Engineer: A lone glutamate is the only acidic residue at this largely helical site on a DUF1858 domain-containing protein from an unclassified Hydrogenobaculum.

The target sequence is: MNAVRISMDMTLVELFSVVPESRNLLMNYGLNKLIEEDVLDVLGDKLSVHGLFKISCVPEEEKYEVWNKIVSLTS

The starting nanobody, numbered sequentially rather than by an antibody scheme, is: QVQLQESGGGLVQPGGSLRLSCAASGSISSMMYMGWYRQPPGKQREWVATILRIGETFYADSVKGRFAISRDNAKNTVYLQMNDLKPEDTAVYYCNAVSMAGSSWGQGTQVTVSS

Predicted structure:
Amino acid sequence: MNAVRISMDMTLVELFSVVPESRNLLMNYGLNKLIEEDVLDVLGDKLSVHGLFKISCVPEEEKYEVWNKIVSLTS
Amino acid sequence: QVQLQESGGGLVQPGGSLRLSCAASGSISSMMYMGWYRQPPGKQREWVATILRIGETFYADSVKGRFAISRDNAKNTVYLQMNDLKPEDTAVYYCNAVSMAGSSWGQGTQVTVSS
Repeated sequence: MNAVRISMDMTLVELFSVVPESRNLLMNYGLNKLIEEDVLDVLGDKLSVHGLFKISCVPEEEKYEVWNKIVSLTS
Repeated sequence: QVQLQESGGGLVQPGGSLRLSCAASGSISSMMYMGWYRQPPGKQREWVATILRIGETFYADSVKGRFAISRDNAKNTVYLQMNDLKPEDTAVYYCNAVSMAGSSWGQGTQVTVSS
């Protein structure tokens, strides 16, 4: 099969279903707060990866560095 | 930690409207998100609505189309506009705010929808 295509517009749940290891990479970029507050169940299928980066105020350069690591996991 | 105070609850007839306010003791612009939960009599607290730092909003299916969450950063206040209220909306409504530093909850405001 060809490489899996992913996008920052995917919800967190969609991304995790395709790239499970992305959970670890996103932990320090706001995901840990959603888990600590026990709201991943209500927001995870609504909030996009892009949204997570925005609410966590991740700098643009760091955002793309993390995203490229996640993309590399799809190869 | 920011302190939160809800207001605007009360007794209203079915079909009526209420606007809840959640006033914060400090700037809400630094919150990752703020939201509303409710606890109906004899039931567990349930999520109602969330507004993100970037302004995007989300709603529980049971209130979608009837409730609207909004905020005023200059007043450090988040609102919940509740329209077309039903008896099942009867609950104590709680505001919360979450930042990278932690979370805060208000003390709650009672909403009662009854003929």

Analyst: All structures and binding effects here are computed, not measured.

Engineer: The binder's Tyr33, in CDR1, rests on target Leu34, while its Tyr59, in CDR2, grazes target Lys46. Would you expect tyrosine 33 to phenylalanine, with tyrosine 59 to aspartate, to loosen the hold?

Analyst: No, the predicted hold tightens, and this becomes the parent sequence, the base for further swaps. Phe33 meets target Leu34, Glu37 and Val39, while Asp59 makes no lasting contact. Shedding the hydroxyl may help the ring settle, but neither swap can be credited alone.

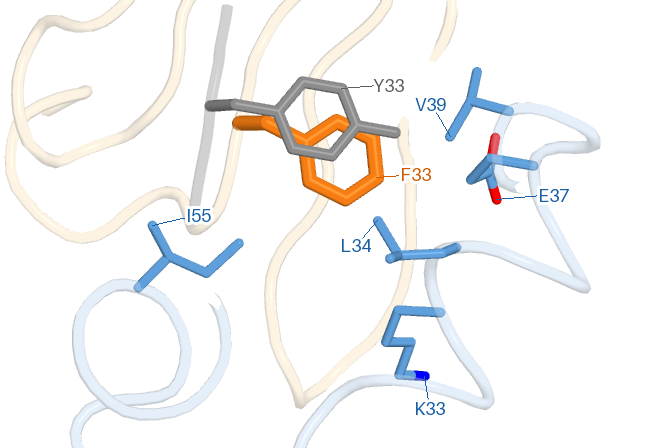
Tyrosine 33 to phenylalanine, with the old side chain gray, the new one orange, and target residues including Leu34, Glu37 and Val39 blue. Only one of the repeated predictions is pictured each time, with dashes for its possible hydrogen bonds; the text follows the consensus of the predictions, so the two can differ.

Engineer: Glu56 in CDR2 has no stable contact. Does glutamate 56 to methionine improve or worsen binding?

Analyst: It improves predicted binding and joins the parent sequence. Met56 lies against target Lys46, and binder Leu52 gains target Leu47. Methionine probably suits the lysine's hydrocarbon stem.

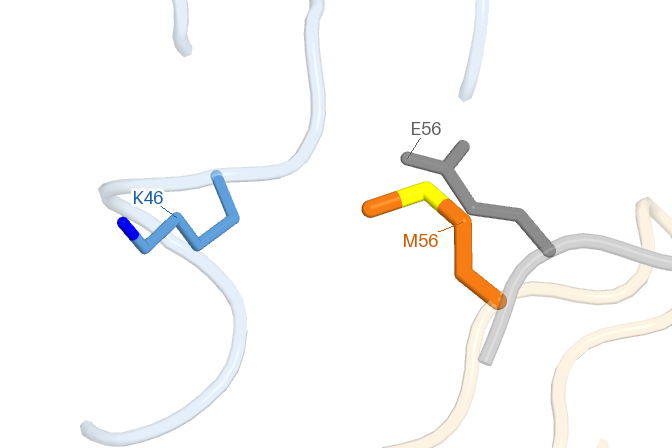
Glutamate 56 to methionine, beside target Lys46.

Engineer: Met34 in CDR1 also lacks a lasting contact. Does methionine 34 to threonine give the target a stronger partner than the parent sequence?

Analyst: No, a predicted equivalent, so methionine stays. Threonine doesn't engage the target either, which may explain the tie.

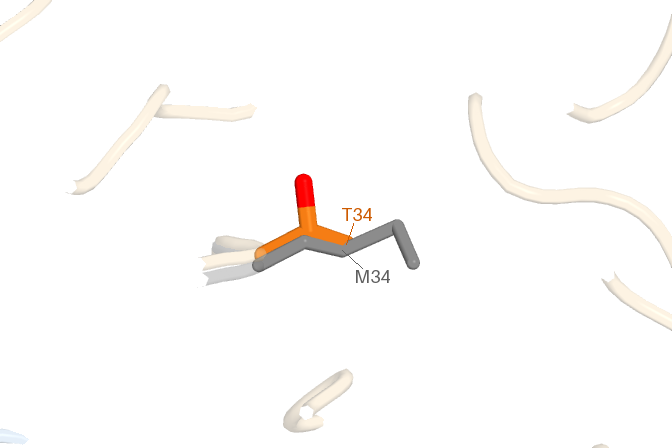
Methionine 34 to threonine, with no target residue close enough to draw.

Engineer: CDR2's Ile54 touches target Lys54 and Ile55, and CDR3's Met100 touches target Gly30 and Ser56. Would isoleucine 54 to tryptophan, with methionine 100 to serine, loosen the hold?

Analyst: Yes, the modelled hold loosens greatly. Trp54 adds target Gly51, while Ser100 trades methionine's packing for a backbone hydrogen bond to target Lys33. Binder Met32 and Leu52 also lose contacts. Added bulk, lost packing or both could be responsible.

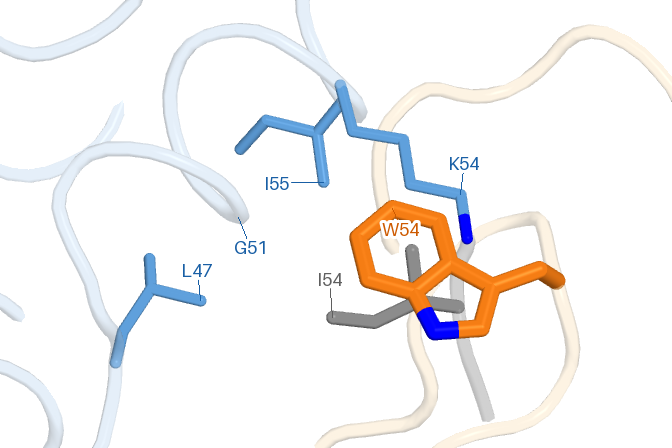
Isoleucine 54 to tryptophan, near target Gly51, Lys54 and Ile55.

Engineer: CDR3's Val98 sits against target Lys33 and Glu37. Does valine 98 to asparagine help or hurt when paired with isoleucine 54 to asparagine, beside target Lys54 and Ile55?

Analyst: It hurts predicted binding. Asn54 keeps only target Ile55, and Asn98 only target Glu37. Polar amides may cover these surfaces poorly, though the two effects can't be separated.

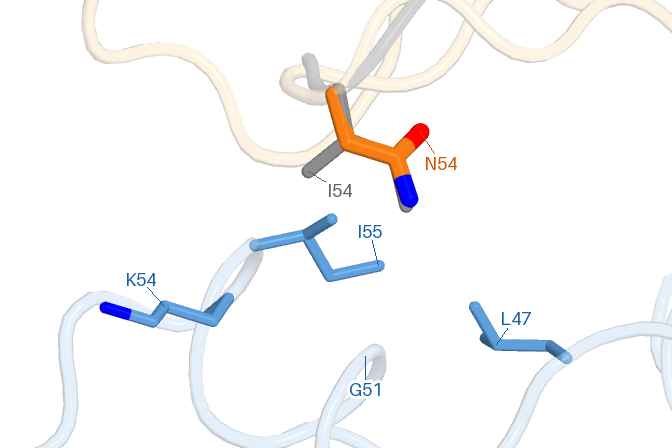
Isoleucine 54 to asparagine, near target Lys54 and Ile55.

Engineer: CDR2's Leu52 nestles against target Leu43 and Leu47. Does leucine 52 to asparagine make a stronger partner?

Analyst: No, a far weaker one is predicted. This candidate can't be placed reliably on the target, so its contacts are unknown. An amide presumably makes a poor neighbor for two leucines.

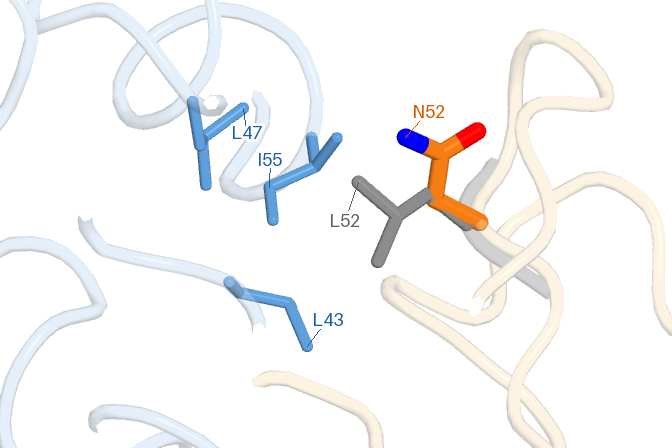
Leucine 52 to asparagine, overlaid on the parent sequence's pose beside target Leu43, Leu47 and Ile55.

Engineer: CDR2's Arg53 hydrogen-bonds to the backbone of target Lys54 and touches target Ile55 and Cys57. Would arginine 53 to phenylalanine loosen the hold?

Analyst: Yes, the computed hold loosens. Phe53 retains only target Ile55, and binder Leu52 loses target Leu47. A rigid, uncharged ring may fit less well than a flexible, positive chain.

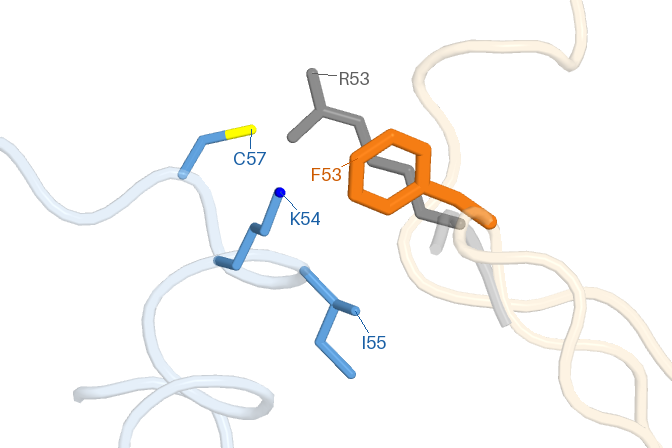
Arginine 53 to phenylalanine, near target Lys54, Ile55 and Cys57.

Engineer: CDR3's Asn96 hydrogen-bonds to target Glu37. Does asparagine 96 to histidine improve or worsen binding?

Analyst: Neither; the prediction looks neutral, so asparagine stays. Histidine keeps the bond and also leans on that glutamate, apparently filling much the same role.

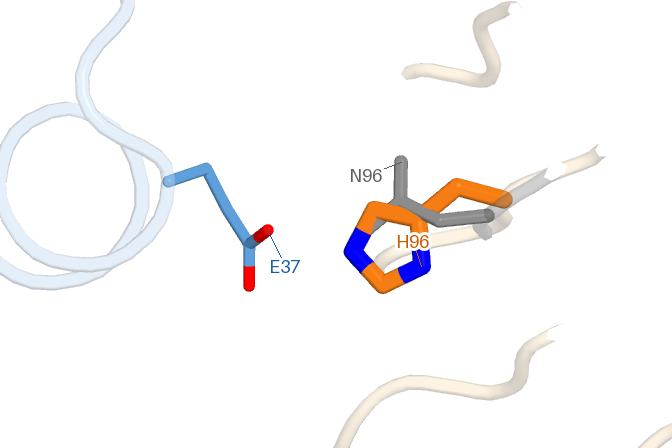
Asparagine 96 to histidine, beside target Glu37.

Engineer: Back at binder Ile54, against target Lys54 and Ile55, does isoleucine 54 to tryptophan alone make a stronger partner?

Analyst: No, a weaker one is expected. The ring adds target Leu47 and Gly51, but binder Leu52, Arg53 and Met100 all lose contacts, suggesting that its bulk disturbs the fit. The drop is larger when Ser100 accompanies it, so Met100 probably contributes.

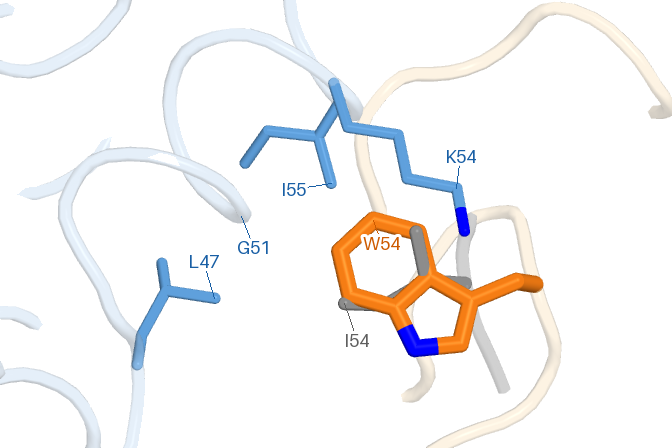
Isoleucine 54 to tryptophan, among target Leu47, Gly51, Lys54 and Ile55.

Engineer: Would leucine 52 to methionine, where the binder meets target Leu43 and Leu47, loosen the hold?

Analyst: Yes, it is predicted to loosen. Met52 keeps target Leu43 but exchanges Leu47 for Ile55, and binder Arg53 loses its hydrogen bond. Leucine's branched shape seems to matter along with its hydrophobicity.

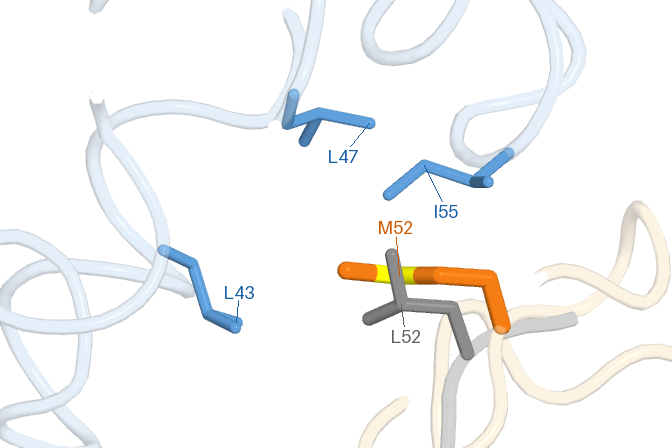
Leucine 52 to methionine, near target Leu43, Leu47 and Ile55.

Engineer: Binder Phe33 spans target Lys33, Leu34, Glu37 and Val39. Is binding better or worse with phenylalanine 33 to valine?

Analyst: Much worse, as modelled. Val33 touches only target Leu43, and framework Tyr37 loses its hydrogen bond to the backbone of target Glu37. Valine is probably too short to fill the ring's space, and contacts rearrange around it.

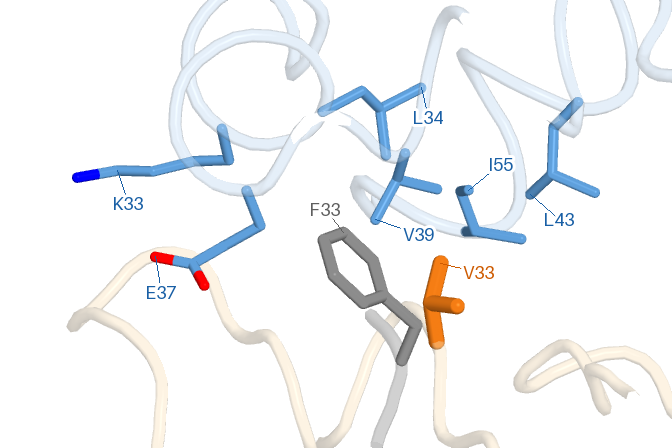
Phenylalanine 33 to valine, among target Lys33, Leu34, Glu37, Val39 and Leu43.

Engineer: CDR2's Phe58 lies on target Leu43 and Lys46. Does phenylalanine 58 to valine give the target a stronger partner?

Analyst: Yes, a stronger one is predicted, and this candidate becomes the parent sequence. Val58 keeps both neighbors and adds target Val42. A compact side chain may sit more snugly against that helix.

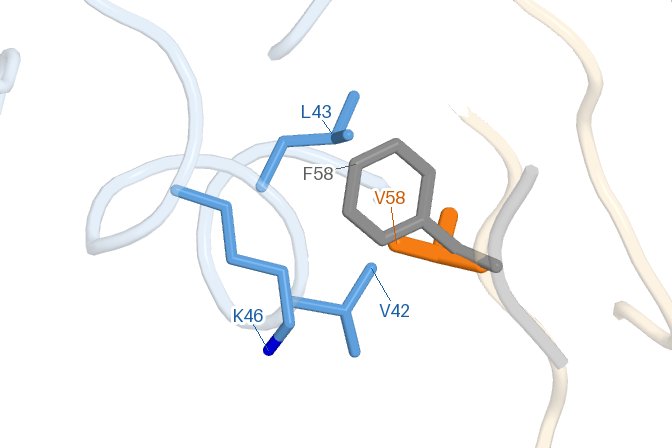
Phenylalanine 58 to valine, beside target Val42, Leu43 and Lys46.

Engineer: CDR3's Gly102 only brushes target Lys33. Would glycine 102 to glutamate loosen the hold?

Analyst: No, the predicted hold is about unchanged, and glycine stays. Binder Ser103 gains a hydrogen bond to target Glu37, but the new glutamate hardly meets the lysine, so a useful salt bridge seems unlikely.

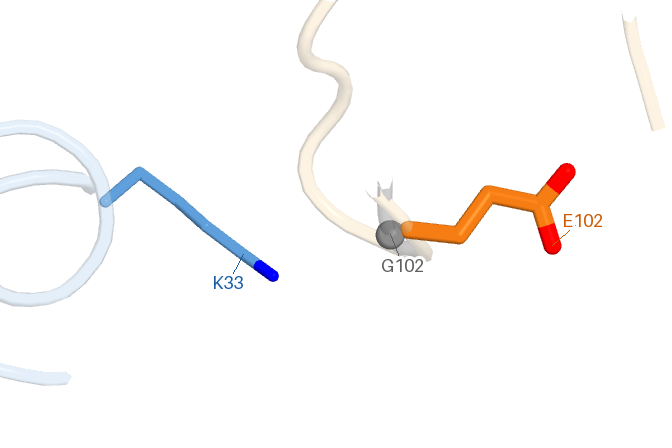
Glycine 102 to glutamate, near target Lys33.

Engineer: CDR1's Met32 contacts target Gly30, Lys33, Ile55 and Ser56. Does methionine 32 to phenylalanine improve or worsen binding?

Analyst: It sharply worsens computed binding. Phe32 keeps only target Lys33 and Ser56, and binder Met100 loses target Gly30. Methionine can probably bend between these two stretches of the target as a ring cannot.

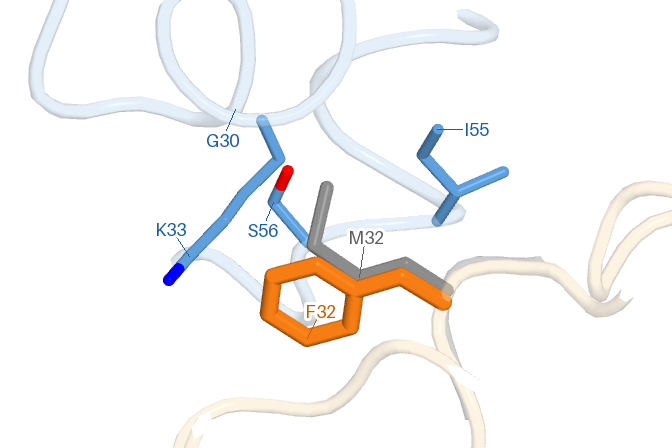
Methionine 32 to phenylalanine, among target Gly30, Lys33, Ile55 and Ser56.

Engineer: Binder Arg53 reaches the target's Lys54 backbone, Ile55 and Cys57. Does arginine 53 to lysine make a stronger partner?

Analyst: No, a comparable one is predicted, so arginine remains. Lysine keeps only target Ile55, as phenylalanine does. That suggests charge or flexibility matters more here than the hydrogen bond.

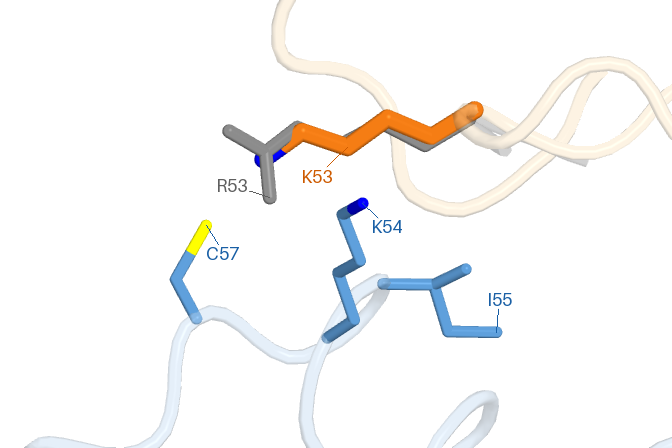
Arginine 53 to lysine, near target Lys54, Ile55 and Cys57.

Engineer: CDR3's Ser99 skims target Lys33. Would serine 99 to arginine weaken the grip?

Analyst: No, the modelled grip is much the same, and serine stays. Arginine also just grazes that lysine and may point into solvent.

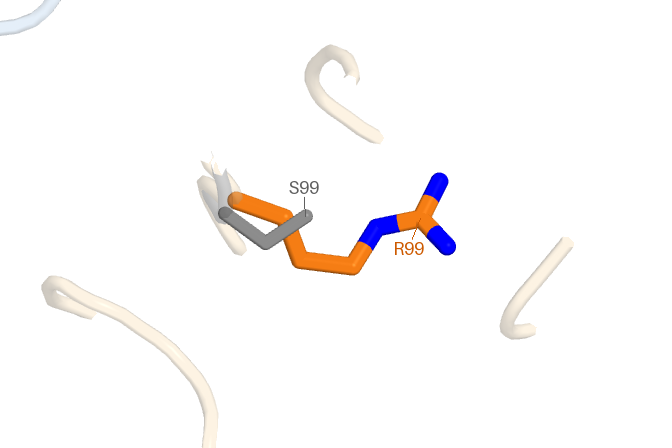
Serine 99 to arginine, with no target residue near enough to show.

Engineer: Binder Met56 covers target Lys46 and Leu47, while binder Arg53 meets target Lys54, Ile55 and Cys57. Does methionine 56 to lysine, with arginine 53 to phenylalanine, help or hurt?

Analyst: It hurts predicted binding severely. Phe53 again keeps only target Ile55. Lys56 touches target Lys46 and bonds to its backbone, but leaves target Leu47. The drop exceeds that with Phe53 alone, perhaps through lost packing or repulsion between the lysines.

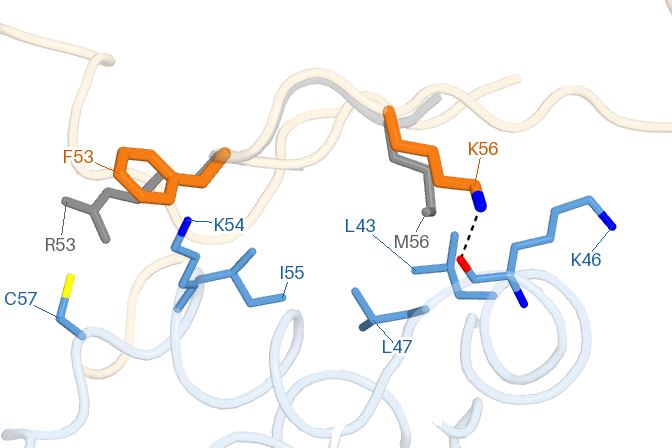
Arginine 53 to phenylalanine and methionine 56 to lysine, near target Lys46, Leu47, Lys54 and Ile55.

Engineer: CDR1's Ser30 has no persistent contact. Does serine 30 to methionine make a stronger partner?

Analyst: No, an equivalent one by prediction, so the swap isn't kept. Met30 scarcely reaches target Cys57, probably burying too little surface to matter.

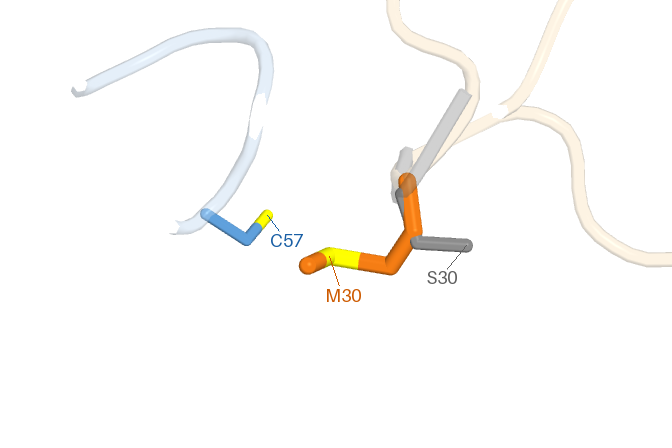
Serine 30 to methionine, near target Cys57.

Engineer: Would glycine 102 to proline, where CDR3 brushes target Lys33, loosen the hold?

Analyst: No, the expected hold is about the same, and glycine remains. Proline hardly meets that lysine either. The backbones of binder Ser99 and Ala101 gain hydrogen bonds to it, and binder Ser103 bonds to target Glu37, so the contacts don't explain the tie.

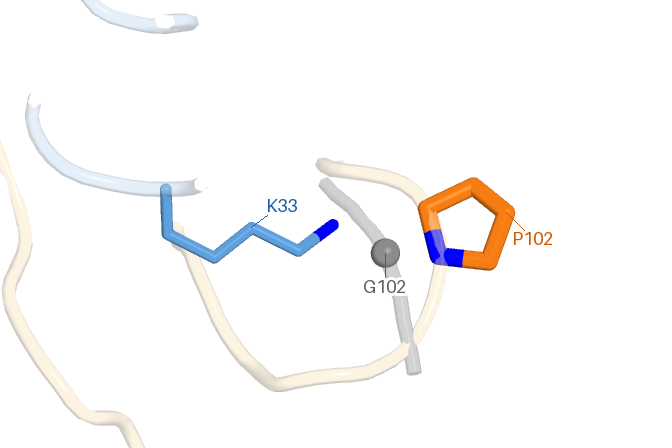
Glycine 102 to proline, near target Lys33.

Engineer: Which candidate comes out best overall?

Analyst: The one combining tyrosine 33 to phenylalanine, tyrosine 59 to aspartate, glutamate 56 to methionine and phenylalanine 58 to valine. It is predicted to bind far better than the start, with moderate confidence in the interface.

Its sequence is: QVQLQESGGGLVQPGGSLRLSCAASGSISSMMFMGWYRQPPGKQREWVATILRIGMTVDADSVKGRFAISRDNAKNTVYLQMNDLKPEDTAVYYCNAVSMAGSSWGQGTQVTVSS

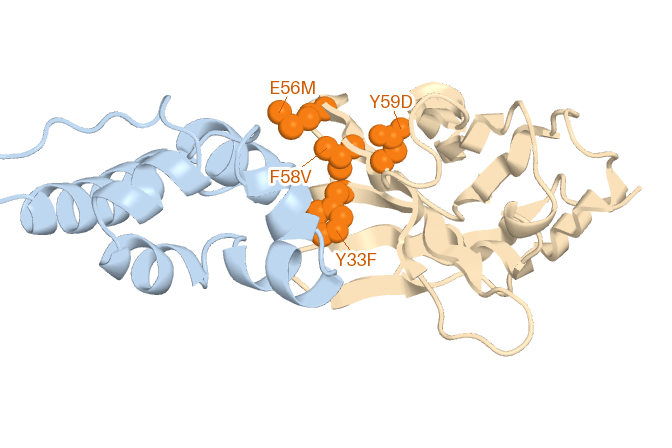
The whole final complex, with the target pale blue, the binder pale orange and side chains that differ from the start as orange spheres.

Engineer: What does this target want from a binder?

Analyst: The predictions favor closely fitted nonpolar side chains. In CDR1, that means flexible Met32 between target Gly30 and Ile55, and aromatic Phe33 across target Leu34, Glu37 and Val39. In CDR2, it means branched Leu52, flexible Met56 and compact Val58 over the target's patch of Val42, Leu43, Lys46 and Leu47. Beside target Ile55, they favor the binder's moderately sized Ile54, with arginine or lysine at 53. CDR3's Val98 and Met100 and framework Tyr37 and Trp47 complete the interface, though no candidate changes any of them alone.

They disfavor rings at binder positions 32, 53 and 54, valine at 33, asparagine or methionine at 52, and probably either charge at 56. The swaps at binder positions 30, 34, 96, 99 and 102 look neutral, even those adding hydrogen bonds. Predicted binding here seems to depend most on side chains that fit without displacing their neighbors.